# Substitutions in a minibinder against a polymorphic toxin deaminase

The target is the deaminase of a polymorphic toxin system from Pseudonocardiaceae.

Target sequence: MTSSVRATAQNTVTITYDLTLPDKTEISGTETCTTGQNTGAPRYYRRRADGRDRRGRLQYFHMWDPDAQLFDWLANEVFEYYEADPDAYFDGAAGATGTITVVDDQGPCHSCRSVIAQFKREFPKVAITVKYATGDTNRATRAAGVGKGIYGYDKGAVHDGLGWWTKTL

Starting binder sequence: MKFNTTAEFIAYLRENPAIAQKKFNDLLIAAEFSEDQTQIVKEAFLKIYLEYSDKVREEEYGAFFNR

Computed backbone of the complex, before any changes:
Amino acid sequence: MTSSVRATAQNTVTITYDLTLPDKTEISGTETCTTGQNTGAPRYYRRRADGRDRRGRLQYFHMWDPDAQLFDWLANEVFEYYEADPDAYFDGAAGATGTITVVDDQGPCHSCRSVIAQFKREFPKVAITVKYATGDTNRATRAAGVGKGIYGYDKGAVHDGLGWWTKTL
Amino acid sequence: MKFNTTAEFIAYLRENPAIAQKKFNDLLIAAEFSEDQTQIVKEAFLKIYLEYSDKVREEEYGAFFNR
């Protein structure tokens, strides 16, 4: 087994979105966010902000998580399409159809999963497919070559036998 | 830019609560703070950011949470 326990954790998330609004306008594209980047989107969805080690010390801030930033960004794109009119936004979101595919090479953490769920509640007719690799940076799990997945999140997900899980929300 | 005290960095963060991750990390590295000083700054930033984020959400996106 060869693995580096000191490898820098880097999370790259890509969303591919194809939304059709009730007025038939299409909002589509692909956006990528990697650890350390900032999309500039406001923190719209609630999430846990602190990332602490086992001694309780702050090591990371979840407000900068790539999944969460991308969903805040997409919601803001729709909000700005409706000229920042909340009533138009919520009506548009509730009626919007289409798909969003999320590819997350580290899997969504608990905080990011909450953000995705909040987005789904606002956009209930949009199918959100999350494709994720192992959500576990444990060397033994990665070396086994089978995506261990994320406890509790893998329920209802399908594993491809090559290290990826797919779940539709 | 280099902060000589945690108070200086925290004051900067109060004025810049939307700071990008890279800039925060670069400033933290440049300060050469001890582990304890780093935790003081991070704990203060957490509070600053949550207050800022809640304010922005209510002022700009309040309807998202009231429907």
């Amino acid at each position: 087994m060869t693995s580096s326990v000191r490898a820098t954790a880097q999370n790259t998330v890509t969303i591919t979105y194809d939304l059709t609004l009730p007025d038939k306008t299409e909002i589509s594209g692909t956006e990528t966010c990697t650890t350390g980047q900032n999309t500039g989107a406001p923190r719209y969805y609630r999430r846990r902000a602190d990332g602490r080690d086992r001694r309780g010390r702050l090591q990371y801030f979840h407000m900068w998580d790539p999944d969460a930033q991308l969903f805040d960004w997409l919601a803001n794109e729709v909000f700005e399409y409706y000229e920042a009119d909340p009533d138009a936004y919520f009506d548009g979101a509730a009626g919007a159809t289409g798909t969003i595919t999320v590819v997350d090479d580290q899997g969504p953490c608990h905080s990011c999963r909450s953000v995705i769920a909040q987005f789904k509640r606002e956009f209930p007719k949009v199918a959100i497919t999350v494709k994720y690799a192992t959500g576990d940076t444990n060397r033994a799990t990665r070396a086994a070559g089978v995506g261990k997945g994320i406890y509790g999140y893998d329920k209802g997900a399908v594993h491809d036998g090559l290290g990826w899980w797919t779940k539709t929300l | 830019m280099k902060f000589n005290t945690t108070a200086e960095f925290i004051a900067y963060l109060r004025e810049n609560p939307a700071i990008a991750q890279k800039k925060f990390n670069d400033l933290l590295i440049a300060a050469e703070f001890s582990e304890d000083q780093t935790q003081i700054v991070k704990e203060a930033f957490l509070k600053i950011y949550l207050e800022y984020s809640d304010k922005v959400r209510e002022e700009e996106y309040g309807a998202f949470f009231n429907r």

All structures and binding changes described here are computational predictions, and none has been confirmed by measurement.

## Helix 3 and the loop before helix 2

Predicted affinity for the K42P variant goes down sharply. In the starting design, binder K42 lies in helix 3 and rests against target L58 and F61. The variant cannot be placed reliably on the target. Proline removes the long lysine side chain and lacks the backbone NH that a helix uses for hydrogen bonding, so lost packing and helix distortion are both plausible causes. The starting design remains the parent, the best design so far, from which each variant is made.

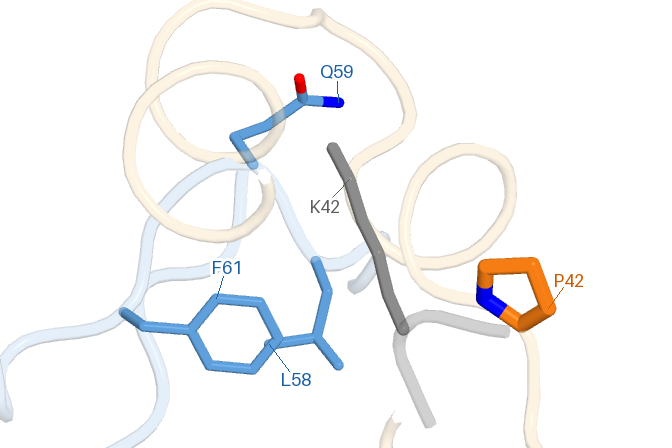
K42P laid onto the parent's pose near target L58, Q59 and F61, with the old side chain gray, the new one orange and target residues blue. Each close-up shows one of several predicted models, with close polar atoms joined by dashes; the discussion ignores those that don't recur across predictions.

For A20E, the predicted effect on binding is neutral. Binder A20, in the loop before helix 2, only grazes target N38 and W64, whereas the longer glutamate lies against target Q37. Elsewhere, binder V56 gains contact with target P42 and binder Q39 loses its packing with target L58. These changes may offset one another, and the parent is unchanged.

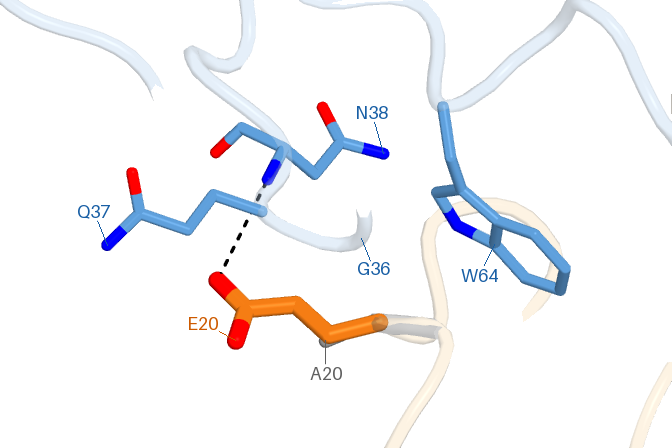
A20E near target G36, Q37, N38 and W64, with the parent laid onto the new pose.

The binder is altered by F45Q and R57Q, and its modelled grip on the target is greatly loosened. In the parent's helix 3, F45 sits against the hydrophobic target residues F61, M63 and W64. Binder R57 contacts target R43 and hydrogen-bonds to the backbone of target Y44. No dependable binding mode emerges for the variant. A polar glutamine probably suits the hydrophobic patch poorly, although this pair alone cannot separate the two effects. Neither is kept.

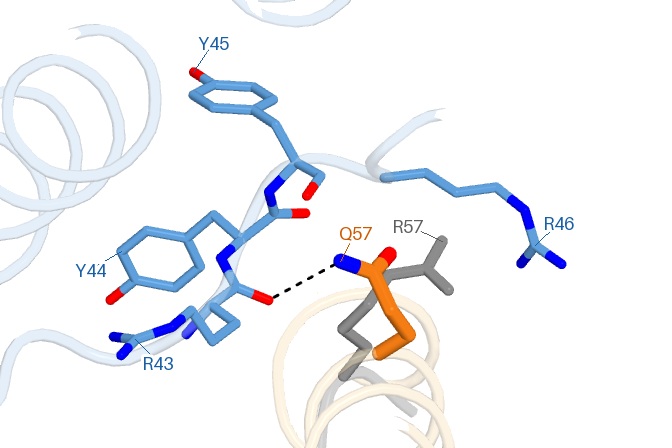
Binder R57Q with target R43, Y44, Y45 and R46.

Looking at F45L with Y61L, the computed binding verdict is neutral. Binder L45 keeps the contacts with target F61, M63 and W64, suggesting that this patch accepts an aliphatic side chain as well as an aromatic one. Late in helix 3, L61 still meets target Y44 and F79 but trades target P42 for Y89 and F90. Binder F24, Q39 and L46 lose some packing, and the parent is retained.

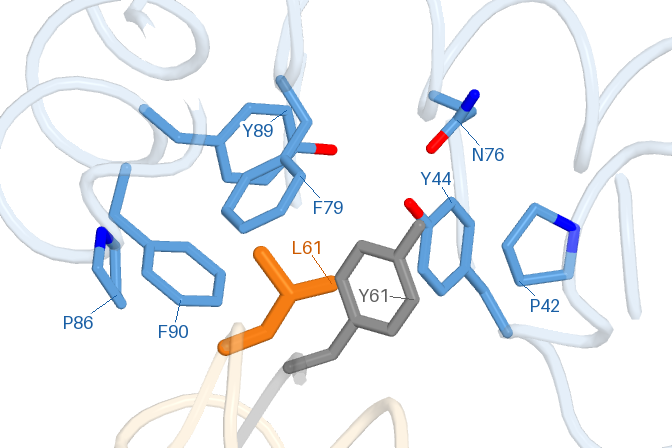
Y61L with target residues including P42, Y44, F79, Y89 and F90.

The binder is next modified through F64V, and its predicted affinity holds steady. Binder F64, near the end of helix 3, contacts an aromatic cluster of target Y44, F79, Y89 and F90. The smaller valine meets target P86 and F90. New hydrogen bonds, from binder K22 to target G36 through their backbones and from binder S53 to target R43, may compensate for the missing ring. The substitution is not carried forward.

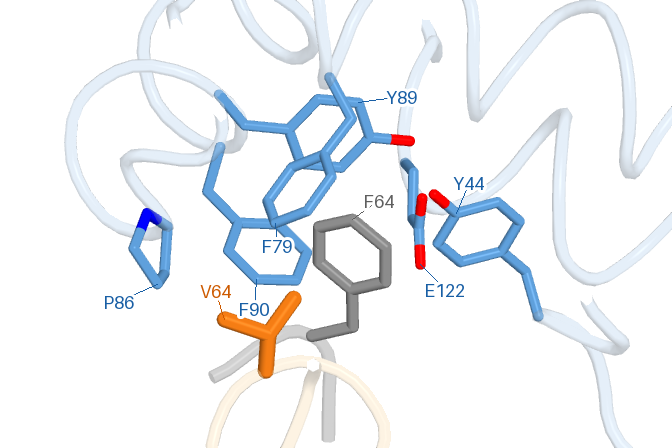
F64V with target Y44, F79, P86, Y89, F90 and E122.

## Helix 2 and the later turns of helix 3

Our model estimates that K22E with Y49L diminishes binding. Binder K22, in helix 2, makes marginal contact with target G36, while binder Y49, in helix 3, lies against target R43 and M63. The variant's position on the target is uncertain. A tyrosine ring can pack well against arginine and methionine, so its loss may matter, but so may the charge reversal at position 22. Both are discarded.

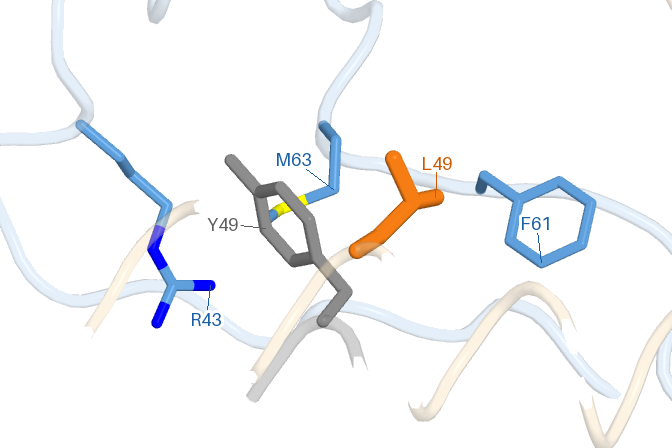
Y49L with target R43, F61 and M63.

Predicted affinity for the variant carrying N25E and L50K stays the same. Binder N25, in helix 2, has no persistent target contact, and glutamate there only brushes target T8. Binder L50, in helix 3, skims target R43 and A49, while lysine brings a like charge near target R46. Both positions appear peripheral in this pose, which may explain the tolerance. The parent stands.

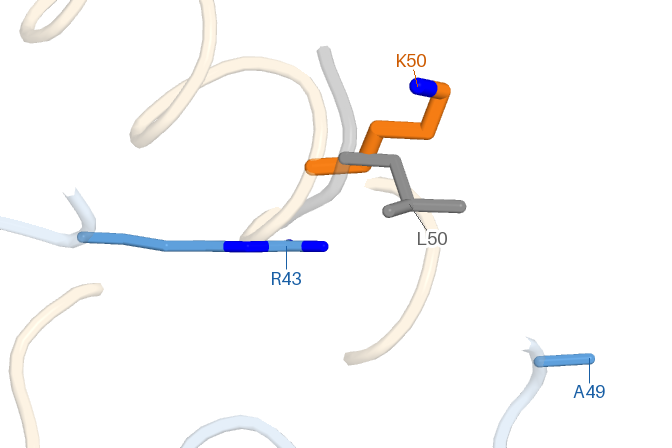
L50K with target R43 and A49.

For Q21Y, the predicted effect on binding is unfavorable. Binder Q21, in helix 2, fits against target G36 and W64 and hydrogen-bonds to the G36 backbone. With tyrosine, no well-defined complex is obtained. The bulky, rigid ring probably cannot reproduce glutamine's close polar fit against this target loop, and Q21 is retained.

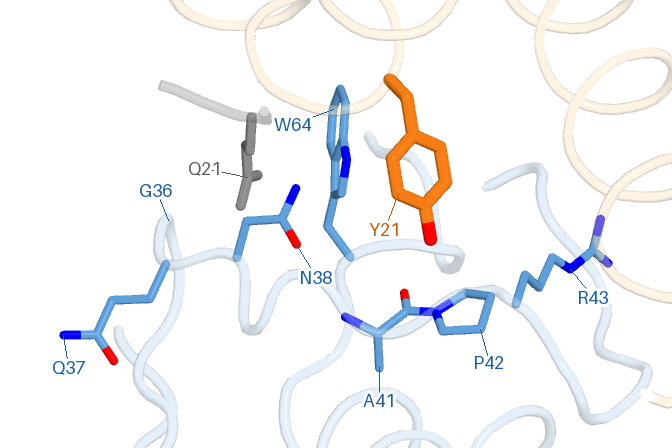
Q21Y laid onto the parent's pose, with target residues including G36, Q37, N38 and W64.

The binder is altered by A63P, and its modelled grip is kept as it was. Binder A63 touches target P86, whereas proline makes no lasting contact. Binder Y61 also loses target P42, and binder F64 loses target Y44. Proline may be less disruptive here than at position 42 because little of helix 3 follows it. The parent does not change.

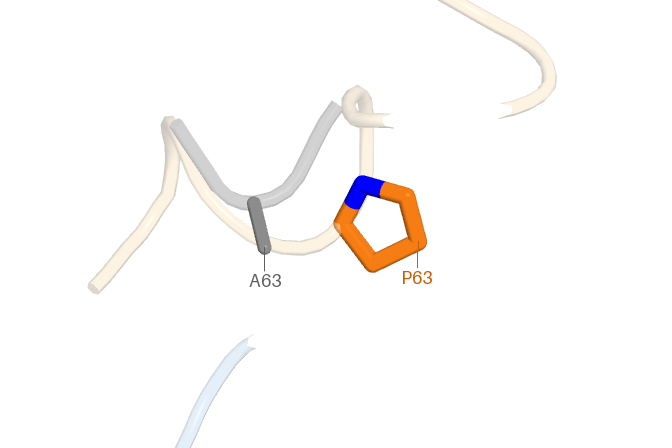
A63P with the parent laid onto the new pose and no target residue near enough to be drawn.

Looking at binder R57Q alone, the computed verdict is neutral. Glutamine removes a positive charge near target R46, packs against that residue, and hydrogen-bonds to the backbone of target Y45 in place of Y44. The pose shifts, bringing binder Y49 to target G40 while binder Q21, Y61 and F64 lose some earlier packing. R57Q is not adopted, but its neutrality points to F45Q as the main liability in the earlier pair.

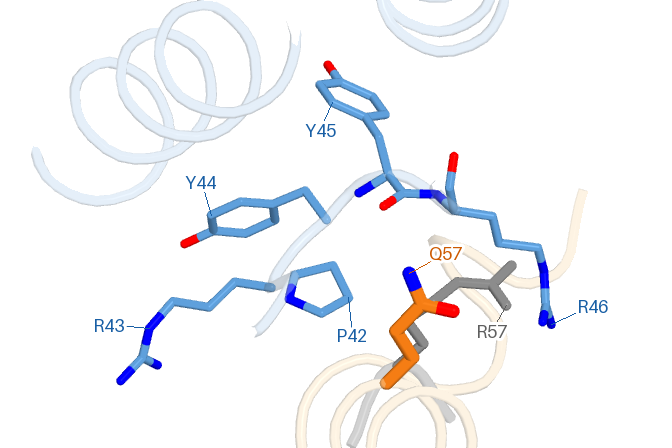
Binder R57Q with target P42, R43, Y44, Y45 and R46.

The binder is modified through K22L and F64Y, and its predicted affinity falls. In the parent, K22 scarcely reaches target G36 and F64 lies in the target's aromatic cluster. The variant has no trustworthy docked arrangement. The added hydroxyl may be awkward to bury at a site that tolerates nonpolar valine. Alternatively, lysine may matter at position 22, since both variants that replace it fare worse. Neither substitution is kept.

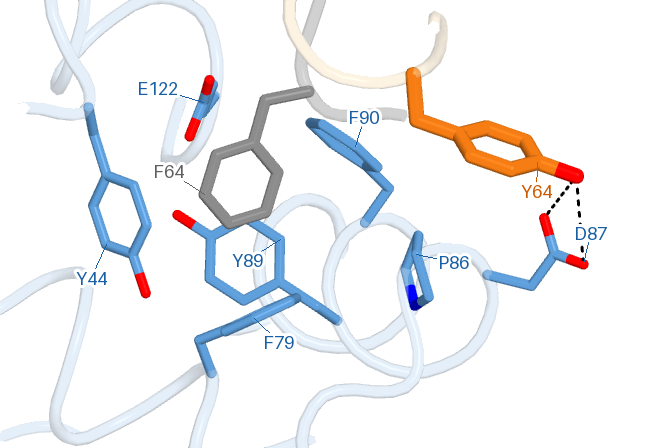
F64Y with target residues including Y44, F79, P86, Y89 and F90.

## The target surface around N38, R43 and F79

Our model estimates that S53W with E60R boosts binding. Both lie in helix 3. Binder S53 hardly reaches target R43, whereas tryptophan spreads its broad ring against target P42 and R43. Binder E60 has no stable contact, but arginine lies along target P42 and F79, hydrogen-bonds to target N76 and forms a salt bridge with target E80. The backbone of binder A18 also gains a hydrogen bond to target N38. Added packing and charge complementarity may both contribute, and this variant becomes the parent.

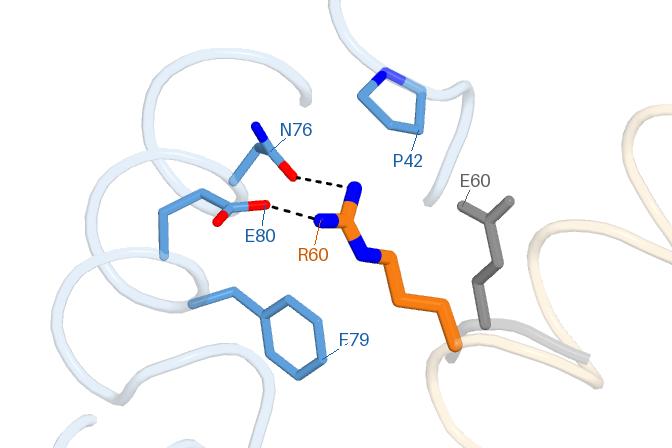
E60R with target P42, N76, F79 and E80.

Predicted affinity for the variant carrying I19V and R57V goes down against this new parent. Binder position 19, in the loop, keeps its backbone hydrogen bond to target W64 and adds one to target N38. Binder R57 contacts target Y44 and bonds to its backbone, while valine only grazes target R43 and Y44. That loss, with valine's weaker helix preference, is the likelier cause, although it is not isolated. Both are dropped.

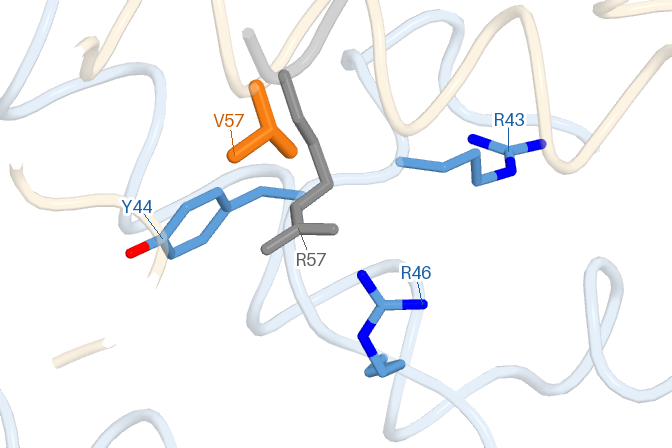
Binder R57V with target R43, Y44 and R46.

For R60M with R67Y, the predicted effect on binding is unfavorable. Methionine keeps none of binder R60's contacts with target P42, N76, F79 and E80. At the binder's C terminus, R67 has no regular partner and tyrosine just reaches target F90. Binder F24, Q39 and L46 regain some packing, apparently too little to compensate. The result is consistent with a role for the polar contacts of R60, though R67Y may contribute. The parent is retained.

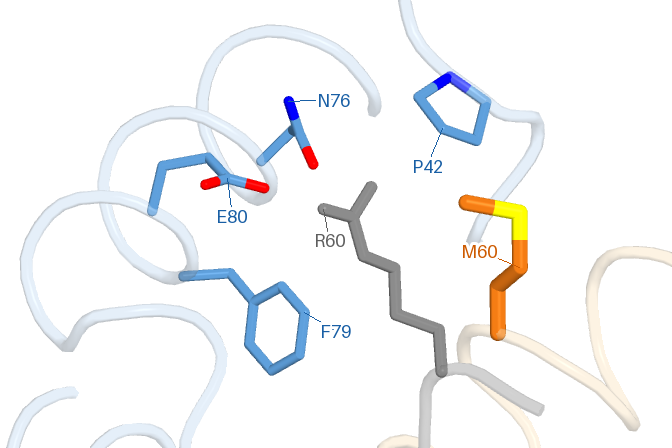
R60M with target P42, N76, F79 and E80.

The binder is again altered by A20E, and its modelled grip is tightened. Where alanine skims target G36, N38 and W64, glutamate lies against target Q37 and N38 and hydrogen-bonds to the N38 backbone. Binder Q21 gains a backbone hydrogen bond with target G36, binder F24 recovers target F61, and binder L46 moves from target F61 to D50. Because A20E is neutral in the starting design, its benefit appears to depend on the S53W and E60R background. This variant becomes the parent.

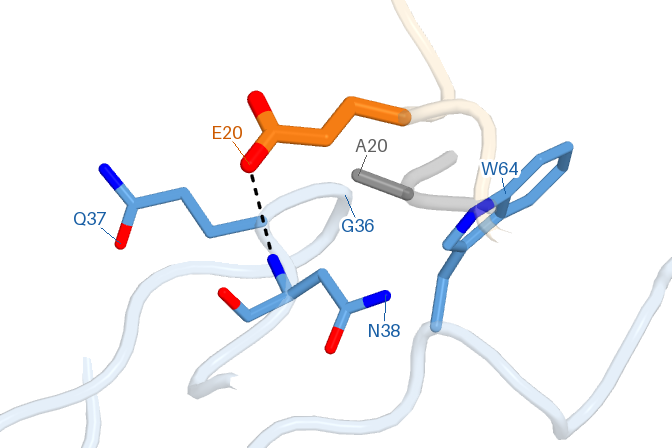
A20E with target G36, Q37, N38 and W64.

Looking at Y52Q with G62R, the computed binding verdict is favorable. Neither helix 3 position has a consistent target contact in the parent. Binder Q52 now hydrogen-bonds to target R43. Binder R62 remains unengaged, though replacing glycine may stabilize the helix. The pose shifts: the backbones of binder P17 and I19 bond to target R43 and N38, respectively, and binder F24 reaches target V5. Binder E20 loses its hydrogen bond to target N38, and binder L46 and Y49 lose target D50. The credit cannot be divided, and both substitutions enter the parent.

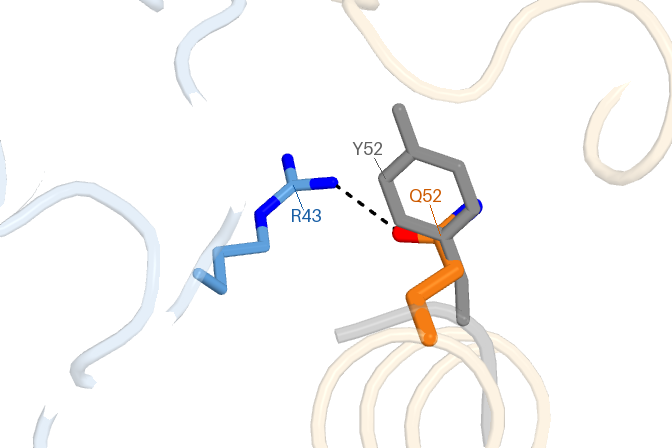
Y52Q beside target R43, with the parent laid onto the new pose.

## Contacts with target L58, F79 and Q37

The binder is modified through Q39K and L46G, and its predicted affinity holds steady. In helix 3, binder Q39 contacts target R57 and bonds to the backbone of target L58, while binder L46 packs against that leucine. Lysine keeps no stable contact, and glycine only brushes target D50 and F61. The old contacts seem dispensable, or a new backbone hydrogen bond from binder P17 to target N38 offsets them. The parent stands.

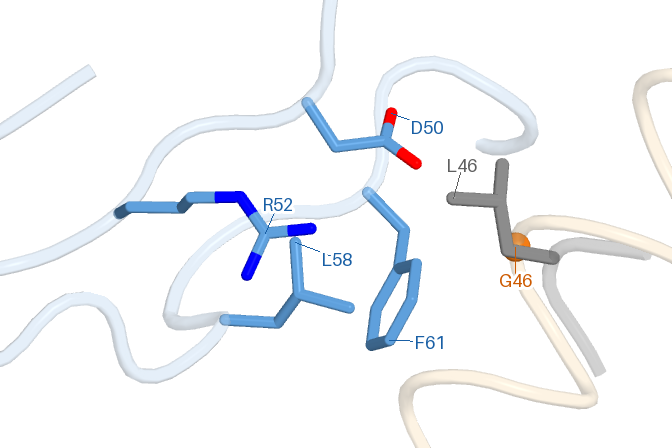
L46G with target D50, R52, L58 and F61.

Our model estimates that E59M diminishes binding. Binder E59, in helix 3, rests against target F79, whereas methionine makes only glancing contact with target P86. Binder W53 gains packing with target R43, but binder P17 and Q52 lose their hydrogen bonds to it. The cost may therefore extend beyond the substituted site, and E59 is retained.

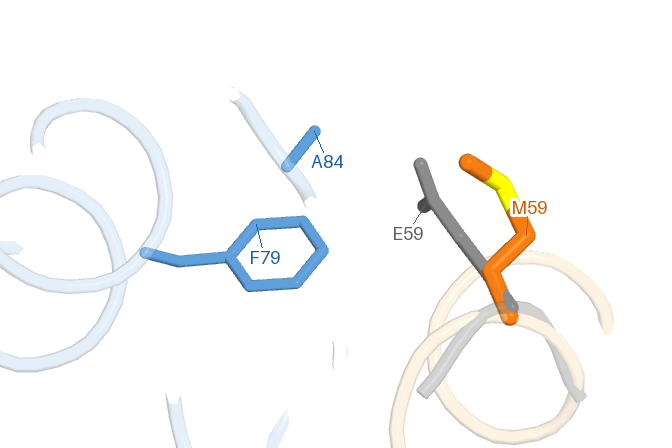
E59M with target F79 and A84.

Predicted affinity for the E20L variant goes down sharply. Leucine meets target Q37 and N38 just as glutamate does, so local contacts do not explain the size of the drop. Elsewhere, binder F24 and N25 lose their contacts with target S4 and V5, while binder Q21, Q39 and L46 gain others. A hydrophobic residue beside this polar target loop may unsettle helix 2. The substitution is discarded.

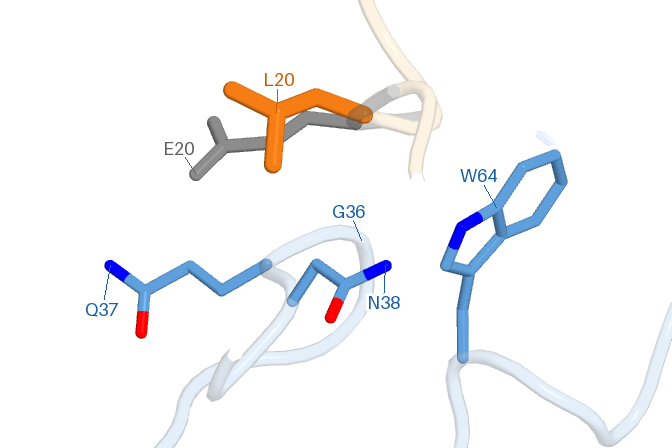
E20L with target G36, Q37, N38 and W64.

## The whole interface

The best design carries A20E, Y52Q, S53W, E60R and G62R. It is predicted to bind far better than the starting design, and its interface is modelled with confidence.

Final binder sequence: MKFNTTAEFIAYLRENPAIEQKKFNDLLIAAEFSEDQTQIVKEAFLKIYLEQWDKVREERYRAFFNR

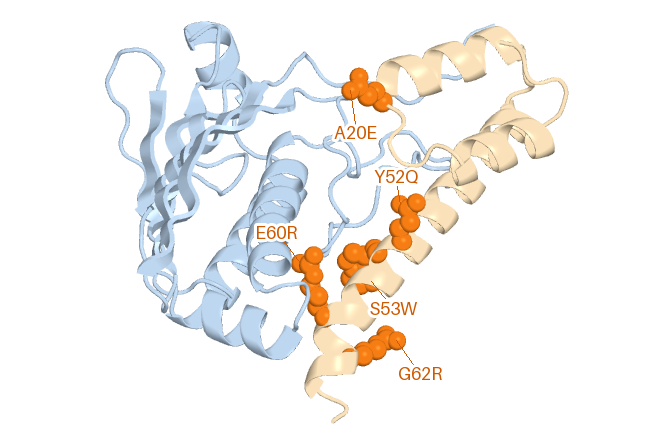
The final complex, with the target pale blue, the binder pale orange and side chains that differ from the start as orange spheres.

The predictions favor a binder that covers the target's F61, M63 and W64 patch with hydrophobic side chains, supplied here by F24, F45 and Y49. Position 45 appears to accept phenylalanine or leucine. Nearby, they favor K42 in an unbroken helix, Q21 against target G36, and E20 beside target Q37 and N38, although the advantage of E20 over alanine depends on the rest of the binder.

Along the target loop from P42 to R46 and the neighboring helices, the favored side chains are a large aromatic at binder position 53, a polar amide at 52, glutamate at 59 and arginine at 60. The gains from W53 with R60, and from Q52 with the noncontacting R62, are seen only as pairs. Binder position 57 seems to prefer a long polar side chain, and positions 61 and 64 supply packing near target F90, where smaller hydrophobic residues are tolerated in the starting design.

The predictions argue against proline at binder position 42, leucine at 20, tyrosine at 21, methionine at 59 and, very likely, glutamine at 45. Paired substitutions give weaker warnings against valine at 57, methionine at 60, leucine at 49, tyrosine at 64 and replacing K22. Overall, they favor preserving the hydrophobic patch while surrounding it with side chains that can both pack and make polar contacts.